User: The target is a DUF448 domain-containing protein from a Clostridiales bacterium.

Target sequence: MTGKKVPMRTCIACRACKEKKDLLRIVKTNEGIVPDASGKLSGRGAYVCYDSVCVAKMKKTKALNRAFSCDVPESVYDGIEEAIKSENKS

Starting nanobody, numbered sequentially like the target: QVQLQESGGGLVQPGGSLRLSCAASGLPFSFYKFGWFRQAPGKEREFVAMITSLRLRTDYADSVKGRFTISRDNGKNTVYLQMDSLKPEDTAVYYCAAQSVKPKGPLPYQVGLSWGQGTQVTVSS

This is the structural model for those sequences.
């Protein structure tokens, strides 16, 4: 029986440690800051729960601005928040 | 301005396979839901498949479940439809559609569905 190390990441809003696959990755690319659902985009990543409460907290505290050391447009925060709400409604 | 360009259609025998592509431009691709619709001669446009932006959840029309697979490559701004086990009933013009998840505020692409021009798929012996 082999042990397997599962990649873990911390939610930027609630600080919960979860498997990487259970968190939304957000990436700063040369072309902007976007969600990276497939995990295939190059760049520095930040992670947040697929939970509207966590996304709202991330938006309120401007957590991505600190994580990426830049001014993150409100439209990025709003886009992620709306997409989470839409997808959580089934 | 949002533009969607489908490709990959053609003539194929029953049981065959095709892969459709939809190249998207003029939009922040990673925030968009995408779908495929089709329209056979004399019929209304019908839903085929969709994929969400964040969780990559998929949904399919019952008539294509198990045979068609939607996917997306956010690095290439492209949506795909892999069509296997094709039947004559699948003959139609296939349209790519994009739906923004509208953030509150003045984004220029805050509209319902945006459509491509379509690509013809013909399944015939």
């Amino acid at each position: 029986m082999t042990g397997k190390k599962v990649p873990m990441r911390t939610c930027i809003a609630c600080r919960a440690c979860k498997e990487k696959k259970d968190l939304l990755r957000i990436v700063k690319t040369n072309e902007g800051i976007v969600p990276d659902a497939s995990g295939k985009l190059s760049g520095r990543g930040a992670y947040v729960c697929y939970d509207s409460v966590c996304v709202a907290k991330m938006k309120k505290t401007k957590a991505l601005n600190r994580a990426f050391s830049c001014d993150v447009p409100e439209s990025v925060y709003d886009g992620i928040e709306e997409a989470i709400k839409s997808e959580n409604k089934s | 301005q949002v533009q969607l360009q489908e490709s990959g259609g053609g003539l194929v025998q029953p049981g065959g396979s095709l892969r459709l592509s939809c190249a998207a431009s003029g939009l922040p691709f990673s925030f968009y839901k995408f779908g495929w619709f089709r329209q056979a001669p004399g019929k209304e446009r019908e839903f085929v498949a969709m994929i969400t932006s964040l969780r990559l959840r998929t949904d399919y029309a019952d008539s294509v479940k198990g045979r068609f697979t939607i996917s997306r490559d956010n690095g290439k701004n492209t949506v795909y439809l892999q069509m296997d086990s094709l039947k004559p009933e699948d003959t139609a013009v296939y349209y790519c559609a994009a739906q923004s998840v509208k953030p509150k505020g003045p984004l220029p692409y805050q509209v319902g569905l945006s459509w491509g021009q379509g690509t013809q798929v013909t399944v015939s012996s």

Model: All structures and binding effects discussed here are computed rather than measured.

User: What does Arg55Gly/Val111Leu do to the binder?

Model: Predicted binding is stronger, so this variant becomes the incumbent. In CDR2, Arg55 lies against target Tyr50 and hydrogen-bonds through its backbone to target Glu87, whereas glycine only grazes Glu87. Binder Leu56 now reaches both, and binder Ser30 meets target Val34, although binder Lys33 and Ser53 lose hydrogen bonds. Glycine may let the loop settle differently, but its effect cannot be separated from that of position 111, which stays off the target.

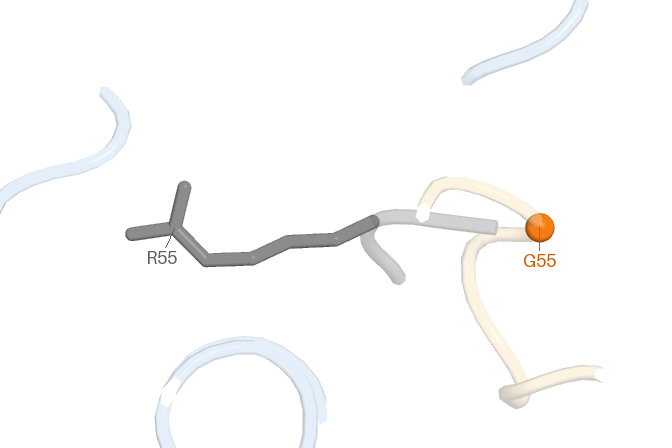
Arg55Gly, with the old binder overlaid on the new pose and no target residue near enough to draw, in a scheme where old side chains are gray, new ones orange and target residues blue. In every panel, a dashed line is a polar contact in that particular model; only those that persist from model to model count as bonds in the text.

User: How does Phe31Leu/Pro103Tyr compare?

Model: It weakens predicted binding and is dropped. Phe31 in CDR1 covers target Val34, Pro35, Gly79 and Ile80, while the smaller leucine reaches only Pro35 and Gly79. In CDR3, tyrosine gives up proline's contacts with target Asp78 and Glu82. Either loss could be responsible.

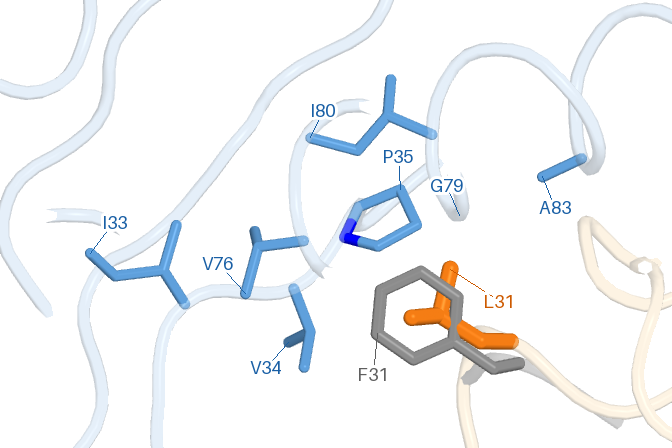
Phe31Leu beside target Val34, Pro35, Gly79 and Ile80.

User: What about Leu54Tyr?

Model: Predicted binding is far weaker, with no reliable placement of the binder. Leu54 in CDR2 sits among target Leu24, Pro35, Ala83, Ile84 and Glu87, and its backbone hydrogen-bonds to Glu87. This mostly hydrophobic pocket probably cannot take a bulky ring with a polar tip.

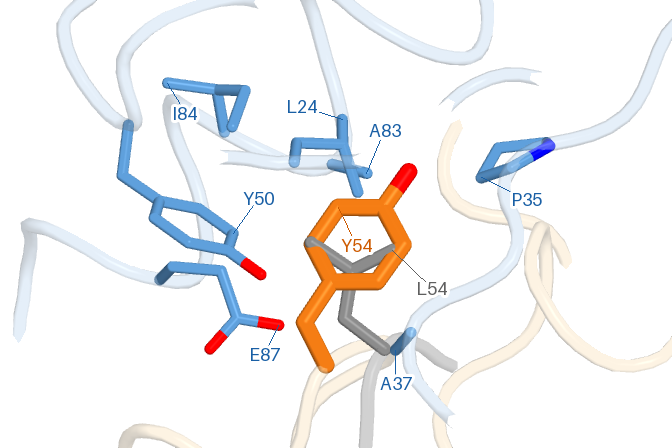
Leu54Tyr among target Leu24, Pro35, Ala83, Ile84 and Glu87.

User: And Phe31Glu?

Model: The incumbent stays, as predicted binding falls sharply and the pose becomes uncertain. Glutamate puts a charge where the ring covers the target's nonpolar patch around Val34 and Ile80. Burying it there would likely cost hydration with little in return.

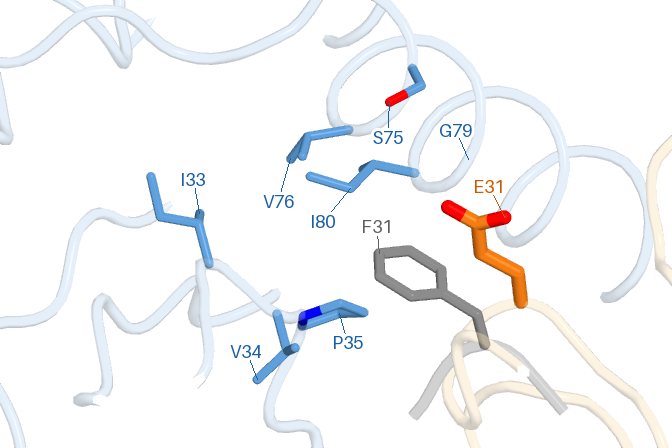
Phe31Glu near target Val34, Pro35, Gly79 and Ile80.

User: What happens with Thr52Tyr/Leu56Gly in CDR2?

Model: Binding is predicted to be weaker, so neither is kept. Thr52 touches and hydrogen-bonds to target Glu87, while tyrosine rests against target Ser86 instead. Gly56 makes a backbone hydrogen bond to Glu87 but lacks the side chain with which leucine covers target Ala37, Tyr50 and Glu87. Both losses may matter.

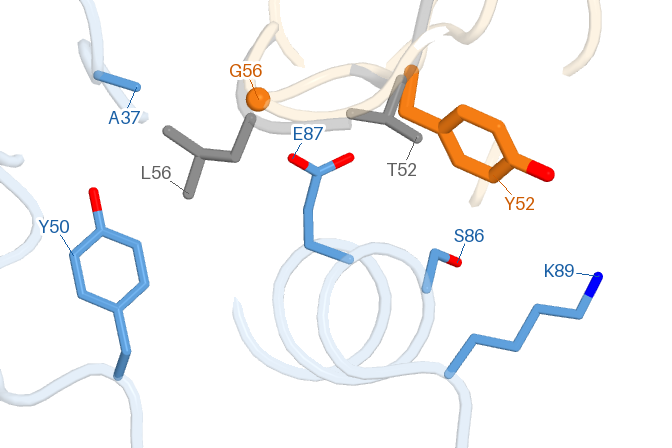
Thr52Tyr/Leu56Gly with target Ala37, Tyr50, Ser86 and Glu87.

User: How does Ser53Asp/Leu56Asn fare?

Model: Much weaker binding is predicted, and no dependable pose emerges. Ser53 skims target Ala83, Ser86 and Glu87, so aspartate could bring like charges together. Asparagine also makes the side chain facing target Ala37 and Tyr50 polar. The pair does not reveal which matters more.

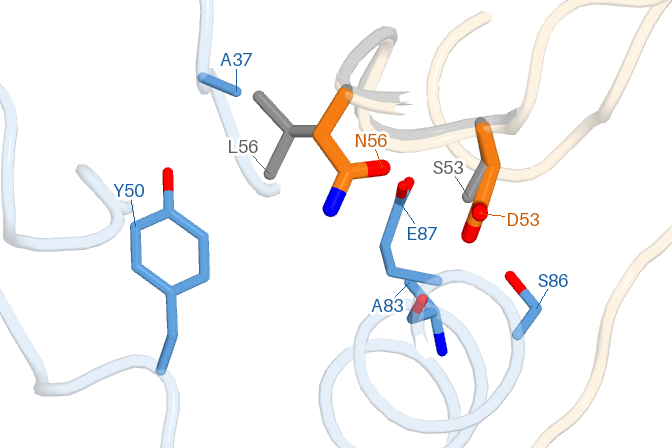
Ser53Asp/Leu56Asn, overlaid on the earlier design's pose, near target Ala37, Tyr50, Ala83, Ser86 and Glu87.

User: What comes of Leu54Thr/Leu56Met?

Model: Predicted binding weakens greatly, leaving the binder's position unresolved. Threonine is shorter and more polar than leucine and may underfill the target pocket at Leu24 and Ile84. Methionine keeps position 56 hydrophobic, but its own effect is not isolated.

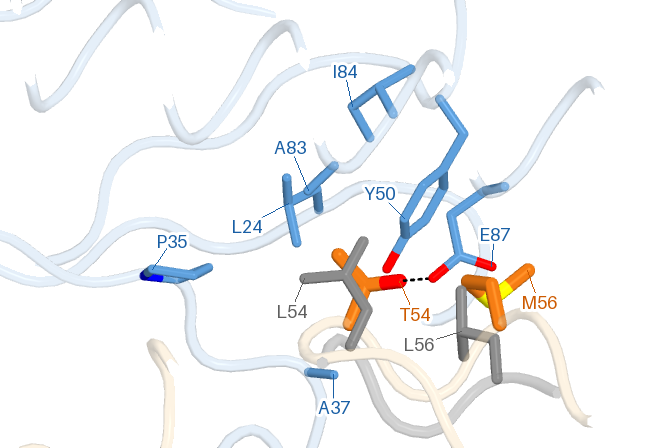
Leu54Thr/Leu56Met with target Leu24, Pro35, Ala37, Tyr50, Ile84 and Glu87.

User: And Leu54Val on its own?

Model: This too is far weaker in predicted binding, without a trustworthy pose. Valine is hydrophobic, but it is shorter and branches closer to the backbone. Together with the tyrosine result, this suggests that the pocket selects for leucine's size and shape.

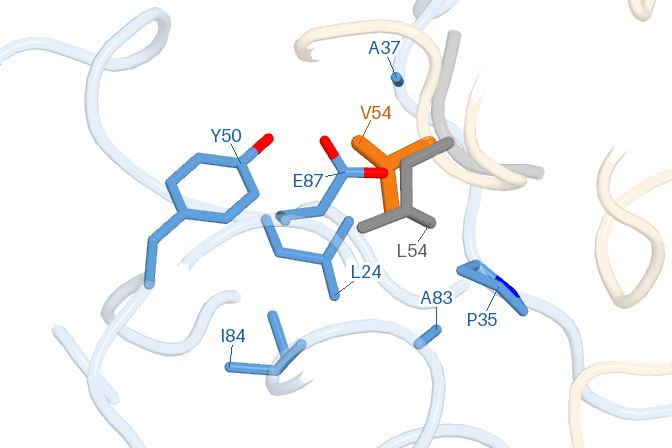
Leu54Val among target Leu24, Pro35, Ala83 and Ile84.

User: What does Leu56Tyr/Leu107Thr give?

Model: Weaker predicted binding, so the incumbent stands. Tyr56 retains leucine's contacts and adds hydrogen bonds to target Tyr50 and, through its backbone, Glu87. Position 107 is off the interface either way, but binder Val101 and Lys102 lose their contacts with target Ala83 and Gly79, respectively. A shift in CDR3, from either mutation, may outweigh the new bonds.

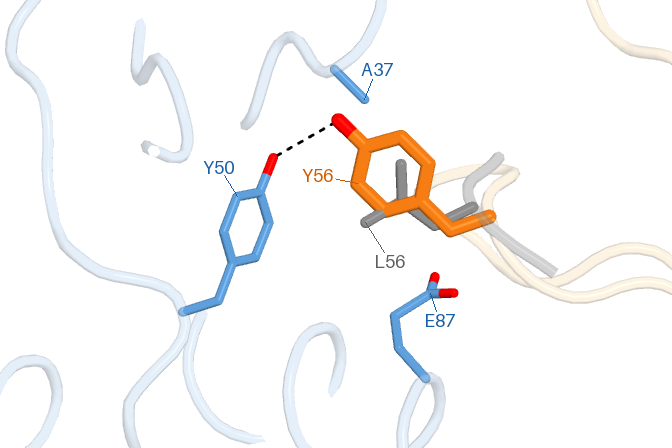
Leu56Tyr beside target Ala37, Tyr50 and Glu87.

User: What about Pro28Thr in CDR1?

Model: Predicted binding strengthens, and this variant takes over as the incumbent. Proline makes no lasting contact, while threonine just brushes target Val34. So light a touch hardly explains the gain, and releasing proline's backbone constraint may contribute.

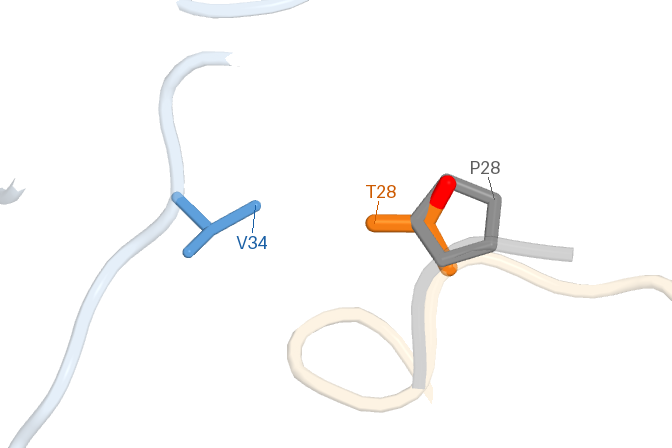
Pro28Thr near target Val34.

User: How does Phe31His/Leu56Met do?

Model: It is predicted to bind much more weakly, and its pose is unreliable. Histidine keeps a ring at position 31, but a smaller, more polar one that probably suits the target's Val34 and Ile80 patch poorly. Methionine replaces the leucine against target Ala37 and Tyr50 and may share responsibility.

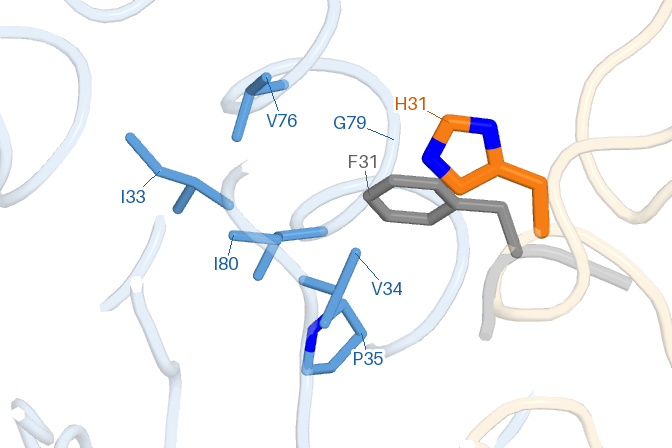
Phe31His with target Val34, Pro35, Gly79 and Ile80.

User: And Leu54Glu/Leu56Thr?

Model: Predicted binding drops steeply, with no credible docking arrangement. Glutamate would put a negative charge into the target's hydrophobic pocket, close to its acidic Glu87. Threonine offers target Ala37 and Tyr50 less nonpolar surface than leucine does. Either could hurt.

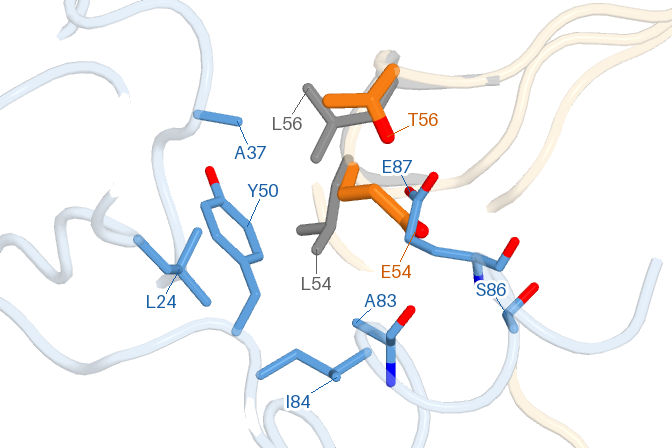
Leu54Glu/Leu56Thr, overlaid on the earlier design's pose, near target Leu24, Ala37, Tyr50, Ile84 and Glu87.

User: What is the effect of Ser30Pro/Ser53Ala?

Model: Stronger predicted binding makes this the new incumbent. Pro30 keeps serine's contacts with target Val34 and Pro35 but loses its hydrogen bond to the Pro35 backbone. Ala53, like serine, only skims target Ala83 and Glu87. The contacts do not explain the gain, though a stiffer CDR1 or fewer hydroxyls to bury might.

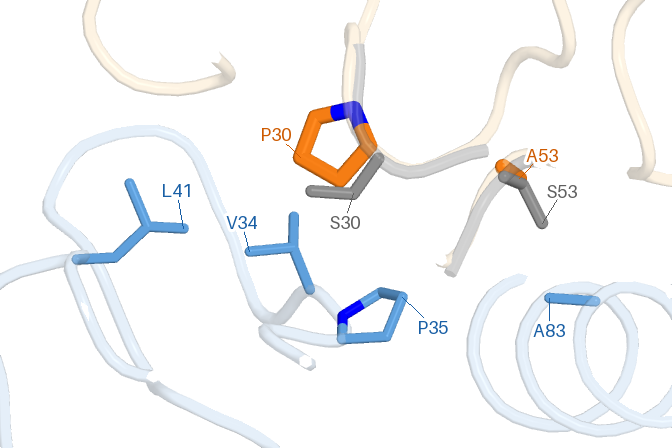
Ser30Pro/Ser53Ala with target Val34, Pro35, Leu41 and Ala83.

User: What about Lys33Arg/Gln110Gly?

Model: Predicted binding is about the same, so the incumbent remains. Arg33 turns lysine's glancing contact with target Ser86 into a hydrogen bond, while binder Leu56 loses touch with target Ala37. Position 110 has no stable contact before or after.

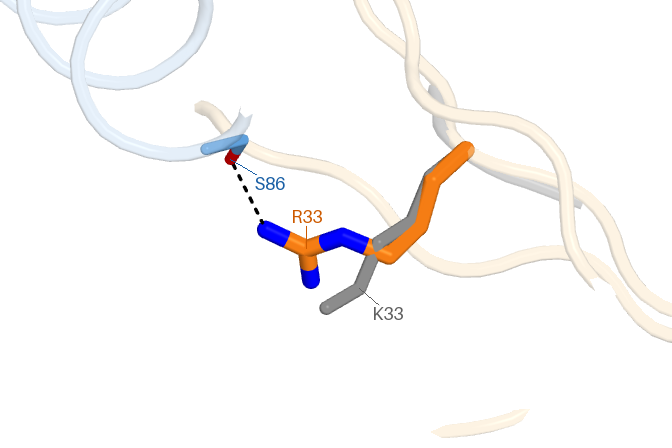
Lys33Arg beside target Ser86.

User: And Lys33Arg/Gly105Arg?

Model: There is no real change in predicted binding, and the variant is set aside. Here Arg33 merely grazes target Ser86, as lysine does. Position 105 stays clear of the target, and binder Leu56 again leaves target Ala37.

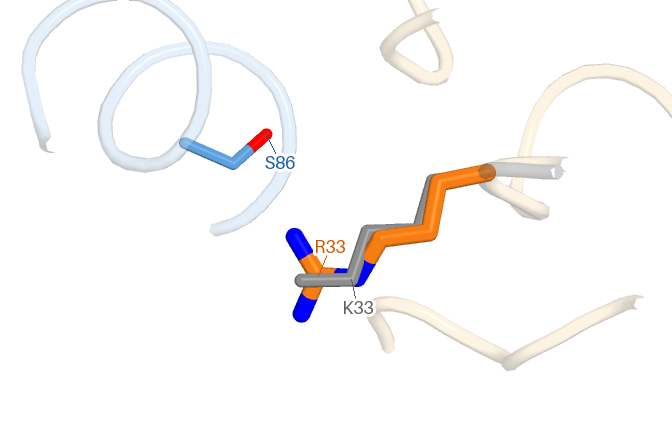
Lys33Arg near target Ser86.

User: How about Lys33Arg/Pro106Ala?

Model: Predicted binding holds level, and the incumbent stays. Arg33 hydrogen-bonds to target Ser86, position 106 remains off the interface, and binder Leu56 loses target Ala37. With or without that bond, the Arg33 variants come out alike, so it seems to add little.

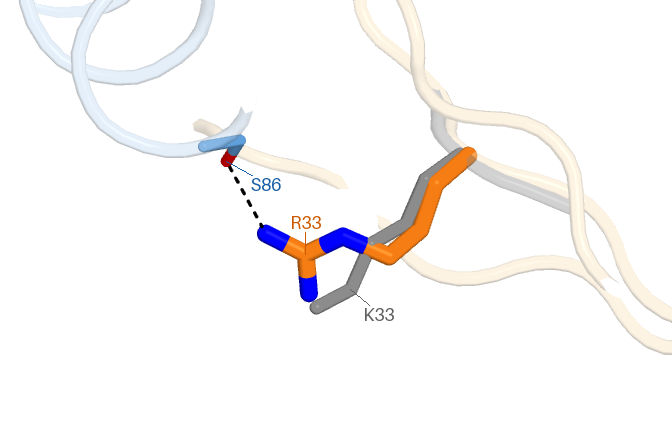
Lys33Arg with target Ser86.

User: What does Tyr109Gly/Gly112Asp change?

Model: It leaves predicted binding essentially unchanged and is not kept. Neither CDR3 position engages the target before or after, which may explain why losing a ring and adding a charge are tolerated. Binder Leu56 again parts from target Ala37, apparently at little cost.

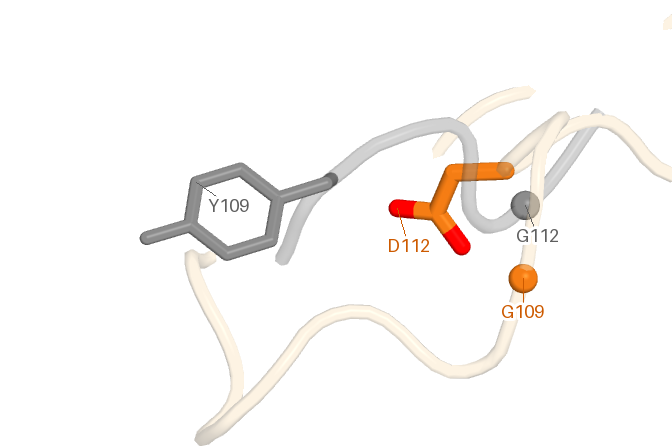
Tyr109Gly/Gly112Asp, with the old binder overlaid on the new pose and no target residue near enough to draw.

User: What happens with Pro30Leu/Arg57His?

Model: Predicted binding is far weaker. In CDR2, Arg57 hydrogen-bonds to the backbone of target Ser86, Glu87 and Lys89, at the end of a helix where a positive charge is generally welcome. Histidine still touches Glu87 and bonds to its backbone, and it adds a bond to target Ser90, but the rest of that network goes. Leu30 keeps proline's contacts, and binder Leu56 loses target Ala37. The lost network is a plausible cause, though removing proline may also count.

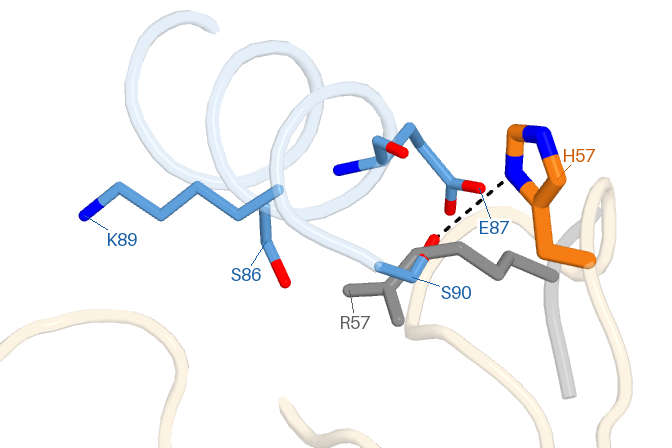
Arg57His with target Ser86, Glu87, Lys89 and Ser90.

User: And Leu56Ile/Lys102Asn?

Model: The predicted binding roughly matches the incumbent's, so neither is adopted. Isoleucine keeps target Tyr50 and Glu87 while giving up Ala37. Asn102, like lysine, only brushes target Ser75 and Gly79, adding a faint touch on Asp78.

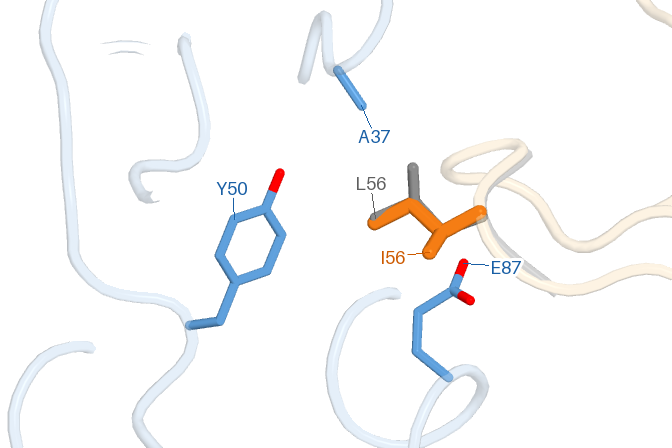
Leu56Ile beside target Ala37, Tyr50 and Glu87.

User: Which design is best overall?

Model: It is the one carrying Pro28Thr/Ser30Pro/Ser53Ala/Arg55Gly/Val111Leu. Its predicted binding is far stronger than the starting design's, with moderate confidence in the modelled interface.

Final sequence: QVQLQESGGGLVQPGGSLRLSCAASGLTFPFYKFGWFRQAPGKEREFVAMITALGLRTDYADSVKGRFTISRDNGKNTVYLQMDSLKPEDTAVYYCAAQSVKPKGPLPYQLGLSWGQGTQVTVSS

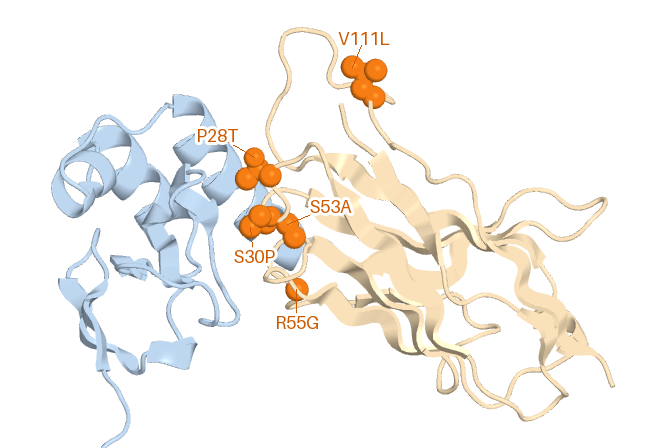
The whole final complex, with the target pale blue, the binder pale orange and side chains that differ from the start as orange spheres.

User: What does this target want from a binder?

Model: The predictions favor hydrophobic side chains of the right shape: leucine at binder position 54, in the target pocket of Leu24, Pro35, Ala83 and Ile84, and phenylalanine at 31, over target Val34, Pro35, Val76, Gly79 and Ile80. Every variant replacing either has weaker predicted binding. Position 56 appears to suit leucine or isoleucine against target Tyr50.

Target Glu87 is the polar hub, hydrogen-bonded by binder Thr52 and the backbones of Leu54 and Arg57, while arginine's side chain reaches the target backbone around it. Binder Val101 and Pro103 lie along the target helix near Glu82. Around this core, the predictions favor Thr28, Pro30, Ala53 and Gly55, though only Thr28 is tested alone.

They argue against charge at 31, against smaller, bulkier or charged residues at 54, and, less directly, against an acid at 53. Extra hydrogen bonds do not ensure stronger predicted binding, and mutations in the part of CDR3 away from the target show no clear benefit of their own.